The target is a GNAT family acetyltransferase.

Target sequence: MEIQHSNDEKRGSFKASSDGNPAGLMTYTWAGEDRFIIDHTEVEAAYNGKGVGKEMLMAAVDFARKNNKAIIPLCPFAKATFQKHEELQDVLVNKTQA

Starting nanobody, numbered sequentially along its chain: EVQLVESGGGLVQPGGSLRLSCAASRFSVSNNYMYWVRQAPGKGLEWVSEIKPGSGSTKYPDSVKGRFTISRDNAKNTLYLQMNSLRPEDTAVYYCAAVVSPSGGGSRRNYDFYRGQGTLVTVSS

Predicted structure:
């Protein structure tokens, strides 16, 4: 599973692929300089149940950690995944801003 | 429960102005990060303004900087977005949003993101 991250001043995305085939997309928008809102997650039906969404979220968490950013998980998948995985919660806006 | 109710959207000509309002319930706009975000048809969510708790320091992306102004009226518990020099690419549903702790913040450190149902702004001749 390969995750490609791209962004600009407004938005960013994490694109998952497997052997050149699209597997998923996670998108976000910046919210000021220090945080971003994960607003959409989709996984191709052929890759359901294979952890693609979590891998994209983990890439977002790694990006946030490396760049000292906080995450606001608006999309239902991201919100639920953070609730299940306490080890990822260090990047949530309330953890980094407290 | 936390509620955010946007109003003030409508149809406006390019170069025109609108002021959006957002009435907040069950939390204070002055004590929380407040945002305006927008979503154009078929597009992802885009941040357009932030006002910080306490100080009220504001931030904008380059696409709206100088044209949009976020403000608040703490007595009315209301957030505003003044939009000037509107362009067709500003057409979107505009949402007021907040990061708020559901339990008041003191004993829990998890914050959640709330937004209203939105108000439509159409910029067209």
């Amino acid at each position: 599973m390969e995750i490609q991250h791209s962004n600009d001043e407004k938005r960013g995305s994490f694109k998952a692929s497997s052997d050149g085939n699209p597997a998923g997309l996670m998108t976000y928008t910046w919210a000021g300089e220090d945080r971003f809102i994960i607003d959409h997650t989709e996984v191709e039906a052929a890759y359901n149940g294979k952890g693609v969404g979590k891998e994209m979220l983990m890439a977002a968490v790694d990006f946030a950690r490396k760049n000292n950013k906080a995450i606001i998980p608006l999309c239902p998948f991201a919100k639920a995944t953070f609730q299940k995985h306490e080890e990822l919660q260090d990047v949530l806006v309330n953890k980094t801003q407290a | 429960e936390v509620q955010l109710v946007e109003s003030g959207g409508g149809l406006v000509q390019p170069g025109g102005s609108l002021r959006l309002s957002c009435a907040a319930s069950r939390f204070s706009v002055s004590n929380n990060y407040m945002y305006w975000v927008r979503q154009a048809p078929g597009k992802g969510l885009e941040w357009v303004s932030e006002i910080k708790p306490g100080s009220g320091s504001t931030k904008y992306p380059d696409s709206v900087k100088g044209r949009f102004t976020i403000s608040r009226d703490n007595a009315k518990n209301t957030l505003y977005l003044q939009m000037n020099s509107l362009r067709p690419e500003d057409t979107a549903v505009y949402y007021c949003a907040a990061v708020v702790s559901p339990s008041g913040g003191g004993s829990r450190r998890n914050y959640d993101f709330y937004r209203g149902q939105g108000t439509l702004v159409t910029v067209s001749s």

All structures and binding effects described here are computed, not measured.

The first round changes Phe113 to Glu in the binder's CDR3 loop, and the complex is predicted to form less readily. The phenylalanine rests against target Ile37, Ile72 and Leu74. The variant has no reliable pose, but a likely cost is placing a charge, which prefers water, against three hydrophobic side chains.

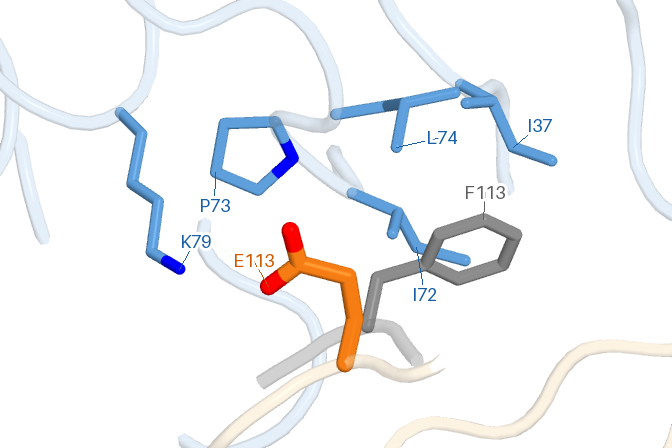
Phe113 to Glu overlaid on the earlier pose, with the old side chain gray, the new one orange and target residues, including Ile37, Ile72 and Leu74, blue. Dashes in these pictures mark polar contacts in a single prediction; the description keeps to bonds found in a majority of the models.

The next round tries Phe113 to Leu, and predicted affinity declines from the starting design. Leucine is hydrophobic too, yet this variant cannot be placed with confidence either. The target patch apparently selects for reach or shape as well as greasiness.

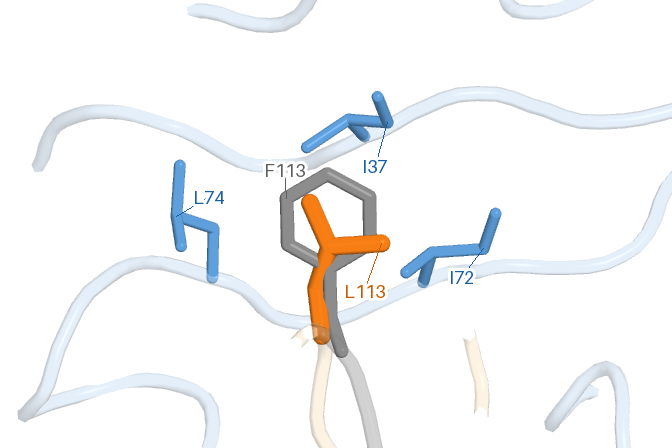
Phe113 to Leu beside target Ile37, Ile72 and Leu74.

Together, Tyr33 to Arg in CDR1, Lys59 to Tyr in CDR2 and Asp112 to Arg in CDR3 are expected to impair recognition of the target severely. Originally, Tyr33 hydrogen-bonds to target Arg35, while Lys59 and Asp112 form salt bridges with target Glu33 and Lys79. Both new arginines could face positive charges, but no dependable pose emerges and the blame cannot be divided.

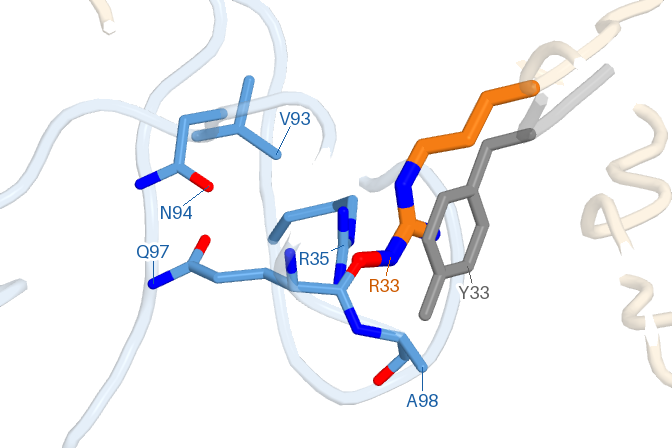
Tyr33 to Arg near target Arg35, Asn94 and Gln97.

For Val99 to Asn in CDR3, the computed outcome against the starting design is a loss. Valine sits against target Ile72 and Val93. The new pose is uncertain, though a polar amide would presumably find little to bond with among those side chains.

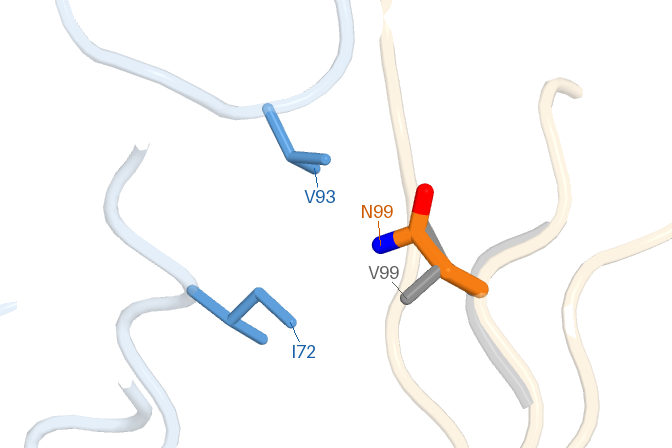
Val99 to Asn overlaid on the earlier pose, with target Ile72 and Val93.

Once Tyr111 to Lys is introduced in CDR3, the nanobody is predicted to bind more weakly. The tyrosine lies against target Val93 and Asn94. Repulsion from neighbouring target Lys95 is conceivable, but there is no trustworthy pose to support it.

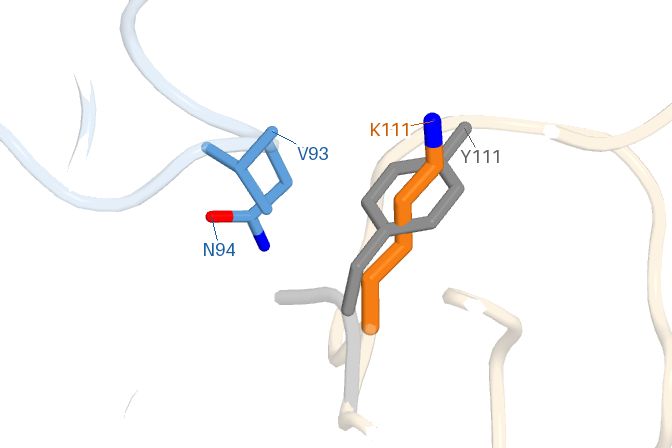
Tyr111 to Lys overlaid on the earlier pose, with target Val93 and Asn94.

If the binder undergoes Tyr111 to Ile, its complex is expected to form more readily. Isoleucine only grazes target Asn94 and Lys95, so its own contacts do not explain the gain. The benefit may come from the loop settling differently: binder Phe113 gains contact with target Pro73 and a backbone hydrogen bond to target Lys79, although binder Tyr33, Tyr35 and Leu45 each lose a contact. This becomes the best design so far.

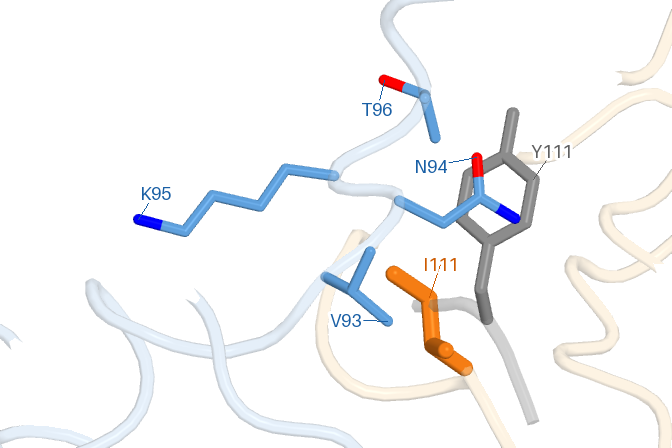
Tyr111 to Ile beside target Val93, Asn94 and Lys95.

A round combining Tyr33 to Arg, Arg109 to Pro and Ile111 to Pro gives a steep decline in predicted affinity. Arg33 sits close to the like charge of target Arg35, and Pro109 gives up a salt bridge with target Glu86. Pro111 makes only glancing contacts, and two prolines may also constrain CDR3. Any of these could contribute.

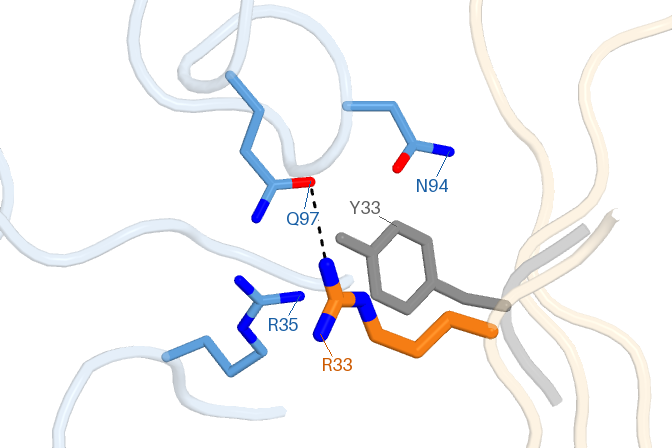
Tyr33 to Arg with target Arg35, Asn94 and Gln97.

Per the model, Asn110 to Leu, Ile111 to Tyr and Asp112 to Phe together probably enhance recognition. Asn110 has no stable contact, whereas Leu110 leans on target Gln83 and Gln89. The restored Tyr111 meets target Asn94 and Lys95. Phe112 trades a salt bridge with target Lys79 for packing against that lysine and target Pro73 and Gln83.

Lysine and glutamine have hydrocarbon stems beneath their polar tips, which may explain why nonpolar residues suit this helical surface. The pose also shifts, and this round alone cannot credit any single edit. All three are carried forward.

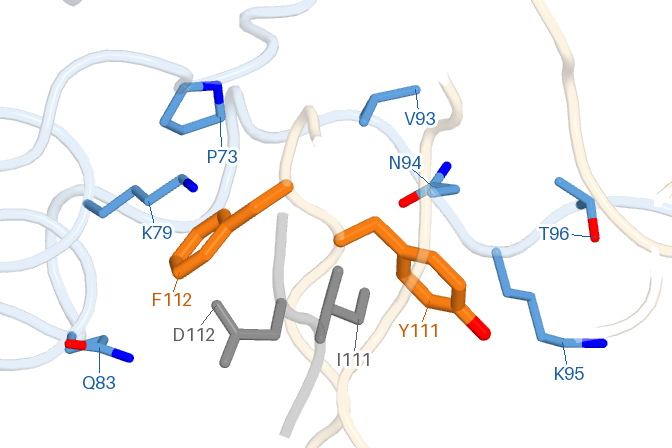
Ile111 to Tyr and Asp112 to Phe among target Pro73, Lys79, Gln83, Asn94 and Lys95.

The modelled outcome for Asn31 to Asp in CDR1, Lys52 to Arg in CDR2 and Phe112 to Asp, compared with the best design so far, is a large loss. Position 31 makes no lasting contact either way, and Arg52 just brushes target Ala98. Asp112 recovers the salt bridge with target Lys79 but surrenders the ring's packing, making it the likeliest cause, though it is not isolated here.

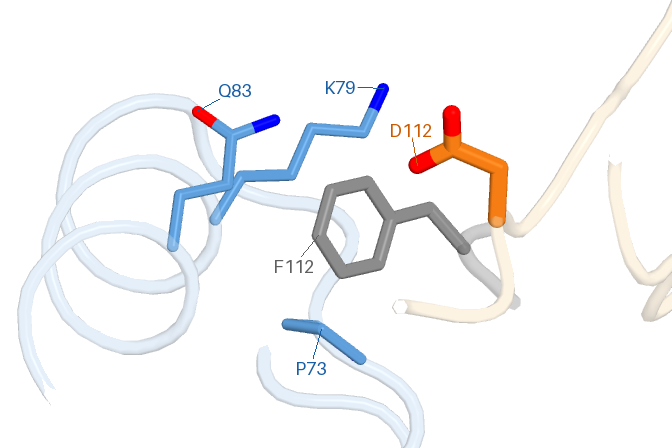
Phe112 to Asp beside target Pro73, Lys79 and Gln83.

With Val99 to Leu, the nanobody becomes a much weaker binder in the prediction. Leucine keeps the contact with target Ile72 and adds target Val93, but binder Phe113 loses its backbone-to-backbone hydrogen bond with target Pro73. Positions 99 and 113 both touch target Ile72, so the larger residue may crowd the ring.

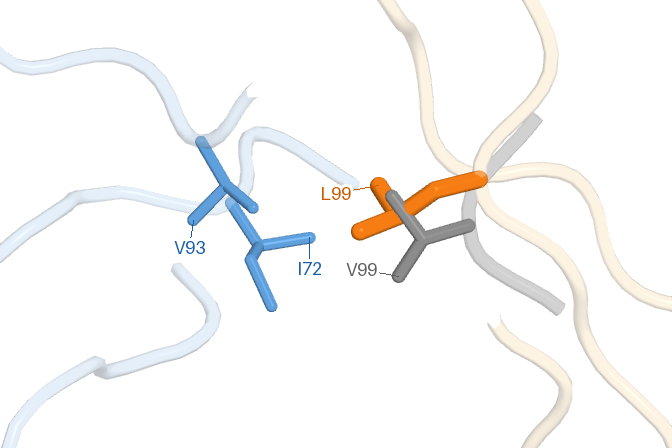
Val99 to Leu beside target Ile72 and Val93.

If the edit is Phe113 to Val, the complex is predicted to form far less readily. Valine touches target Ile72, Pro73 and Leu74, but loses target Ile37 and the backbone bond with target Pro73, and the pose shifts. It seems too short to span the patch.

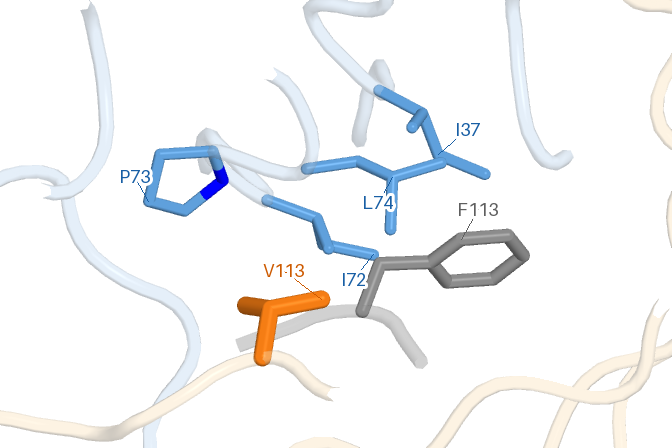
Phe113 to Val with target Ile37, Ile72, Pro73 and Leu74.

For Phe113 to Met, computed affinity shows a large improvement over the best design so far. Methionine keeps the packing against target Ile37, Ile72 and Leu74 and the backbone bonds to target Pro73 and Lys79. Nearby, binder Tyr111 gains target Val93 and binder Phe112 gains target Phe82, although binder Glu50 loses a salt bridge with target Arg35. A long, flexible, unbranched side chain may fill the patch while letting its neighbours settle. The edit is kept.

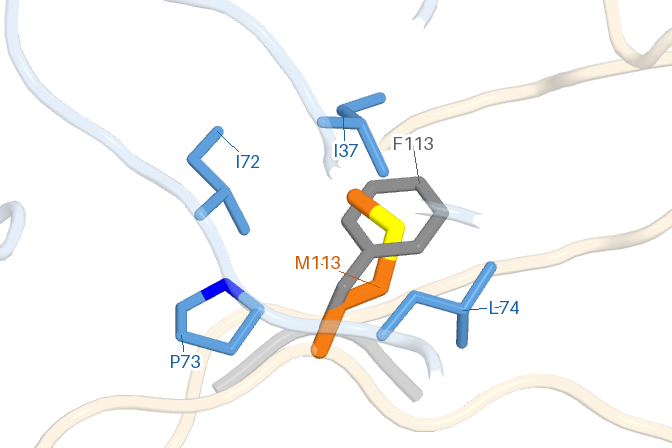
Phe113 to Met with target Ile37, Ile72, Pro73 and Leu74.

Arg108 to Gly, Phe112 to Asp and Met113 to His, all in CDR3, are together expected to impair recognition greatly. Glycine forfeits the arginine's salt bridge with target Glu86 and hydrogen bond to target Gln89. Asp112 hardly reaches the surface the ring covers, and His113 loses target Ile37, Leu74 and both backbone bonds. Each loss is a plausible contributor.

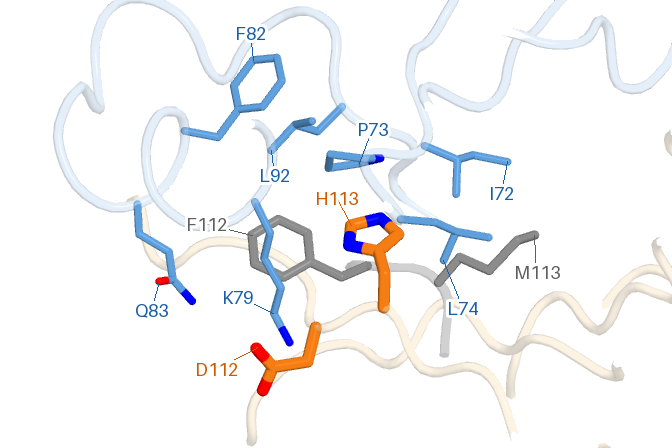
Met113 to His and Phe112 to Asp among target Ile72, Pro73, Leu74, Lys79 and Phe82.

The predicted result of Phe112 to Leu is a wash. Leucine retains target Pro73, Lys79 and Gln83 but not target Phe82 or Leu92, while binder Leu110 picks up target Phe82. This suggests that nonpolar bulk matters more here than aromaticity. Phe112 stays.

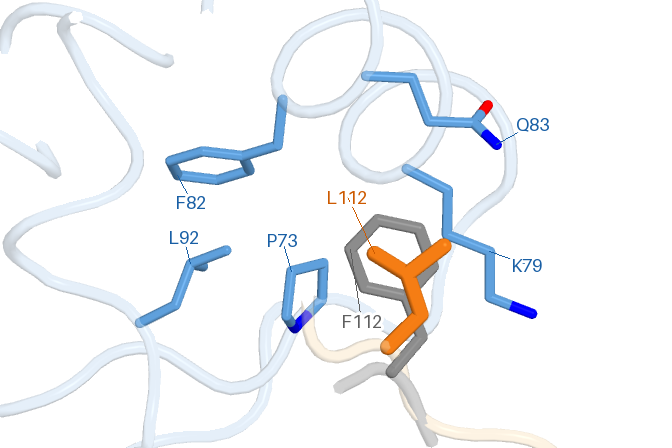
Phe112 to Leu with target Pro73, Lys79, Phe82, Gln83 and Leu92.

Once Asn31 to Gly, Met113 to Tyr and Tyr114 to Phe are introduced, modelled binding becomes far weaker. Asn31 and Tyr114 only skim target Lys95 and Lys79 respectively, so suspicion falls on replacing the well-packed methionine with a bulky, hydroxyl-bearing ring. With three edits and no reliable pose, that remains a guess.

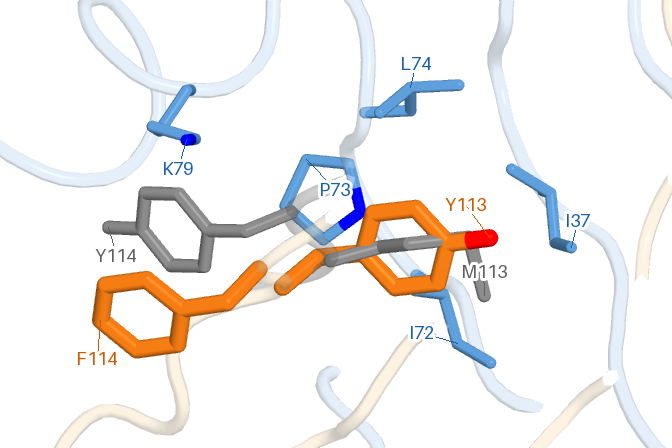
Met113 to Tyr and Tyr114 to Phe near target Ile37, Ile72, Leu74 and Lys79.

If the binder undergoes Lys52 to Ala, the complex is expected to form about as readily as before. The lysine makes only a faint contact with target Ala98 and alanine makes no steady one, so there is apparently little to lose. Lys52 is retained.

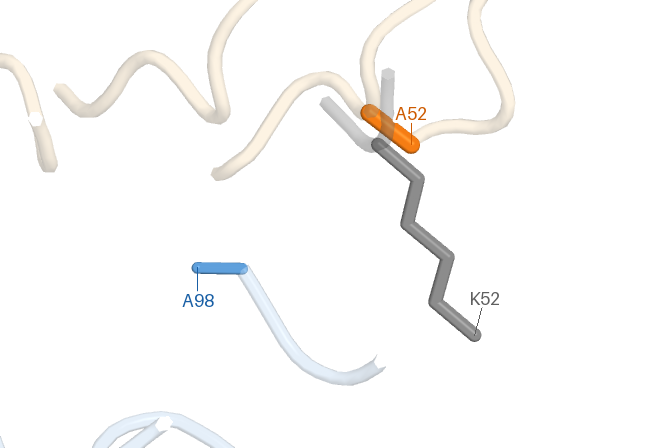
Lys52 to Ala near target Ala98.

The next round tries Val99 to Leu on the design carrying Met113, and predicted affinity is about level with the best design so far. Leucine again adds target Val93 to its contact with target Ile72, while binder Tyr111 loses target Val93. This time the backbone bond with target Pro73 survives, so methionine may accommodate extra bulk that phenylalanine cannot. An edit's effect can depend on its neighbours. Val99 stays.

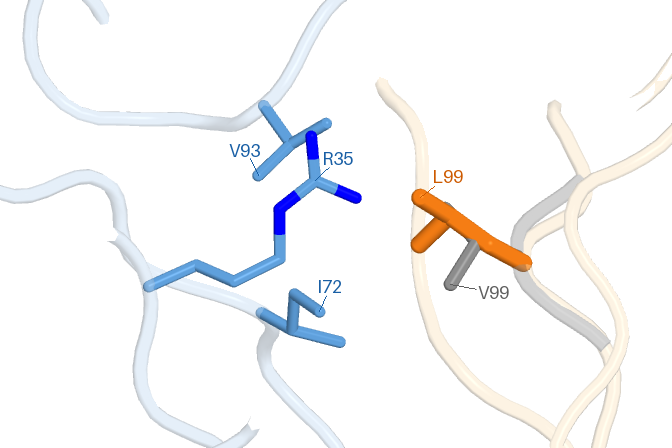
Val99 to Leu with target Arg35, Ile72 and Val93.

Per the model, Phe112 to Asp on its own probably impairs recognition by a wide margin. Aspartate keeps contact with target Lys79 but loses target Pro73, Phe82, Gln83 and Leu92. This isolates an edit previously made in groups, and suggests that covering the surface is worth more than offering the lysine an opposite charge.

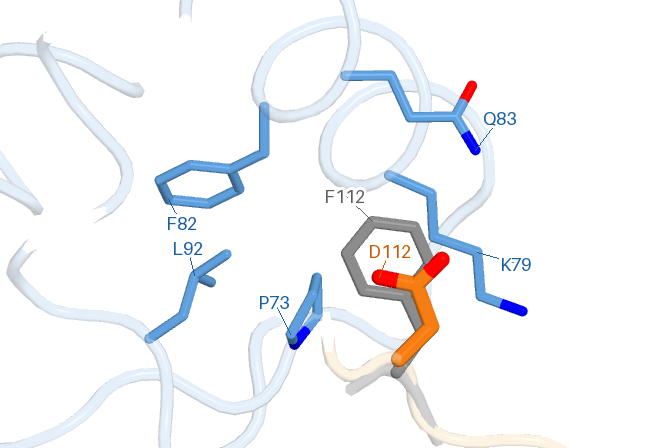
Phe112 to Asp with target Pro73, Lys79, Phe82, Gln83 and Leu92.

For Tyr111 to Asn, the computed outcome is neither a gain nor a loss. Packing along target Val93, Asn94 and Lys95 gives way to a hydrogen bond to the backbone of target Val93, and binder Leu110 gains target Leu92. These exchanges appear to balance, and Tyr111 remains.

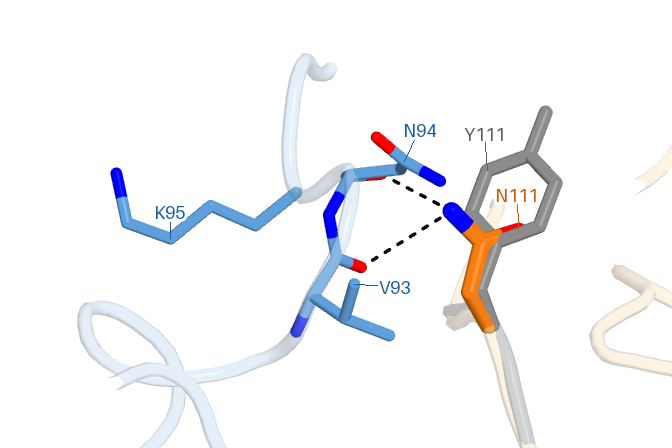
Tyr111 to Asn beside target Val93, Asn94 and Lys95.

The best design overall differs from the start by Asn110 to Leu, Asp112 to Phe and Phe113 to Met. It is predicted to bind far better, with a confidently modelled interface.

Final sequence: EVQLVESGGGLVQPGGSLRLSCAASRFSVSNNYMYWVRQAPGKGLEWVSEIKPGSGSTKYPDSVKGRFTISRDNAKNTLYLQMNSLRPEDTAVYYCAAVVSPSGGGSRRLYFMYRGQGTLVTVSS

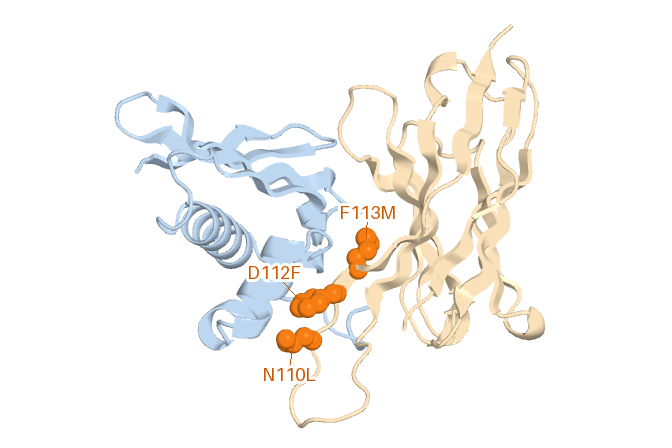
The final complex, with the target pale blue, the binder pale orange and side chains that differ from the start as orange spheres.

Against this target, the predictions favor a CDR3 with well-fitted nonpolar side chains. Position 113 does best with methionine, spanning target Ile37, Ile72 and Leu74 while its backbone bonds to target Pro73 and Lys79. Position 112 wants phenylalanine or leucine, and valine suits position 99, where leucine is tolerated alongside Met113 but not Phe113. Leu110 and Arg108 extend the interface across target Gln83, Glu86 and Gln89, though neither is tested alone. Position 111 accepts tyrosine, isoleucine or asparagine in the designs where each is tried. Outside CDR3, binder Tyr33 and Tyr35 meet target Arg35, and framework residues Leu45, Glu46 and Trp47 add backbone bonds, a salt bridge and packing.

The predictions disfavor glutamate, leucine or valine at 113, aspartate at 112, asparagine at 99 and lysine at 111. Arginine at 33, glycine at 108, prolines at 109 and 111, and histidine or tyrosine at 113 also look best avoided, although that evidence comes only from combined edits.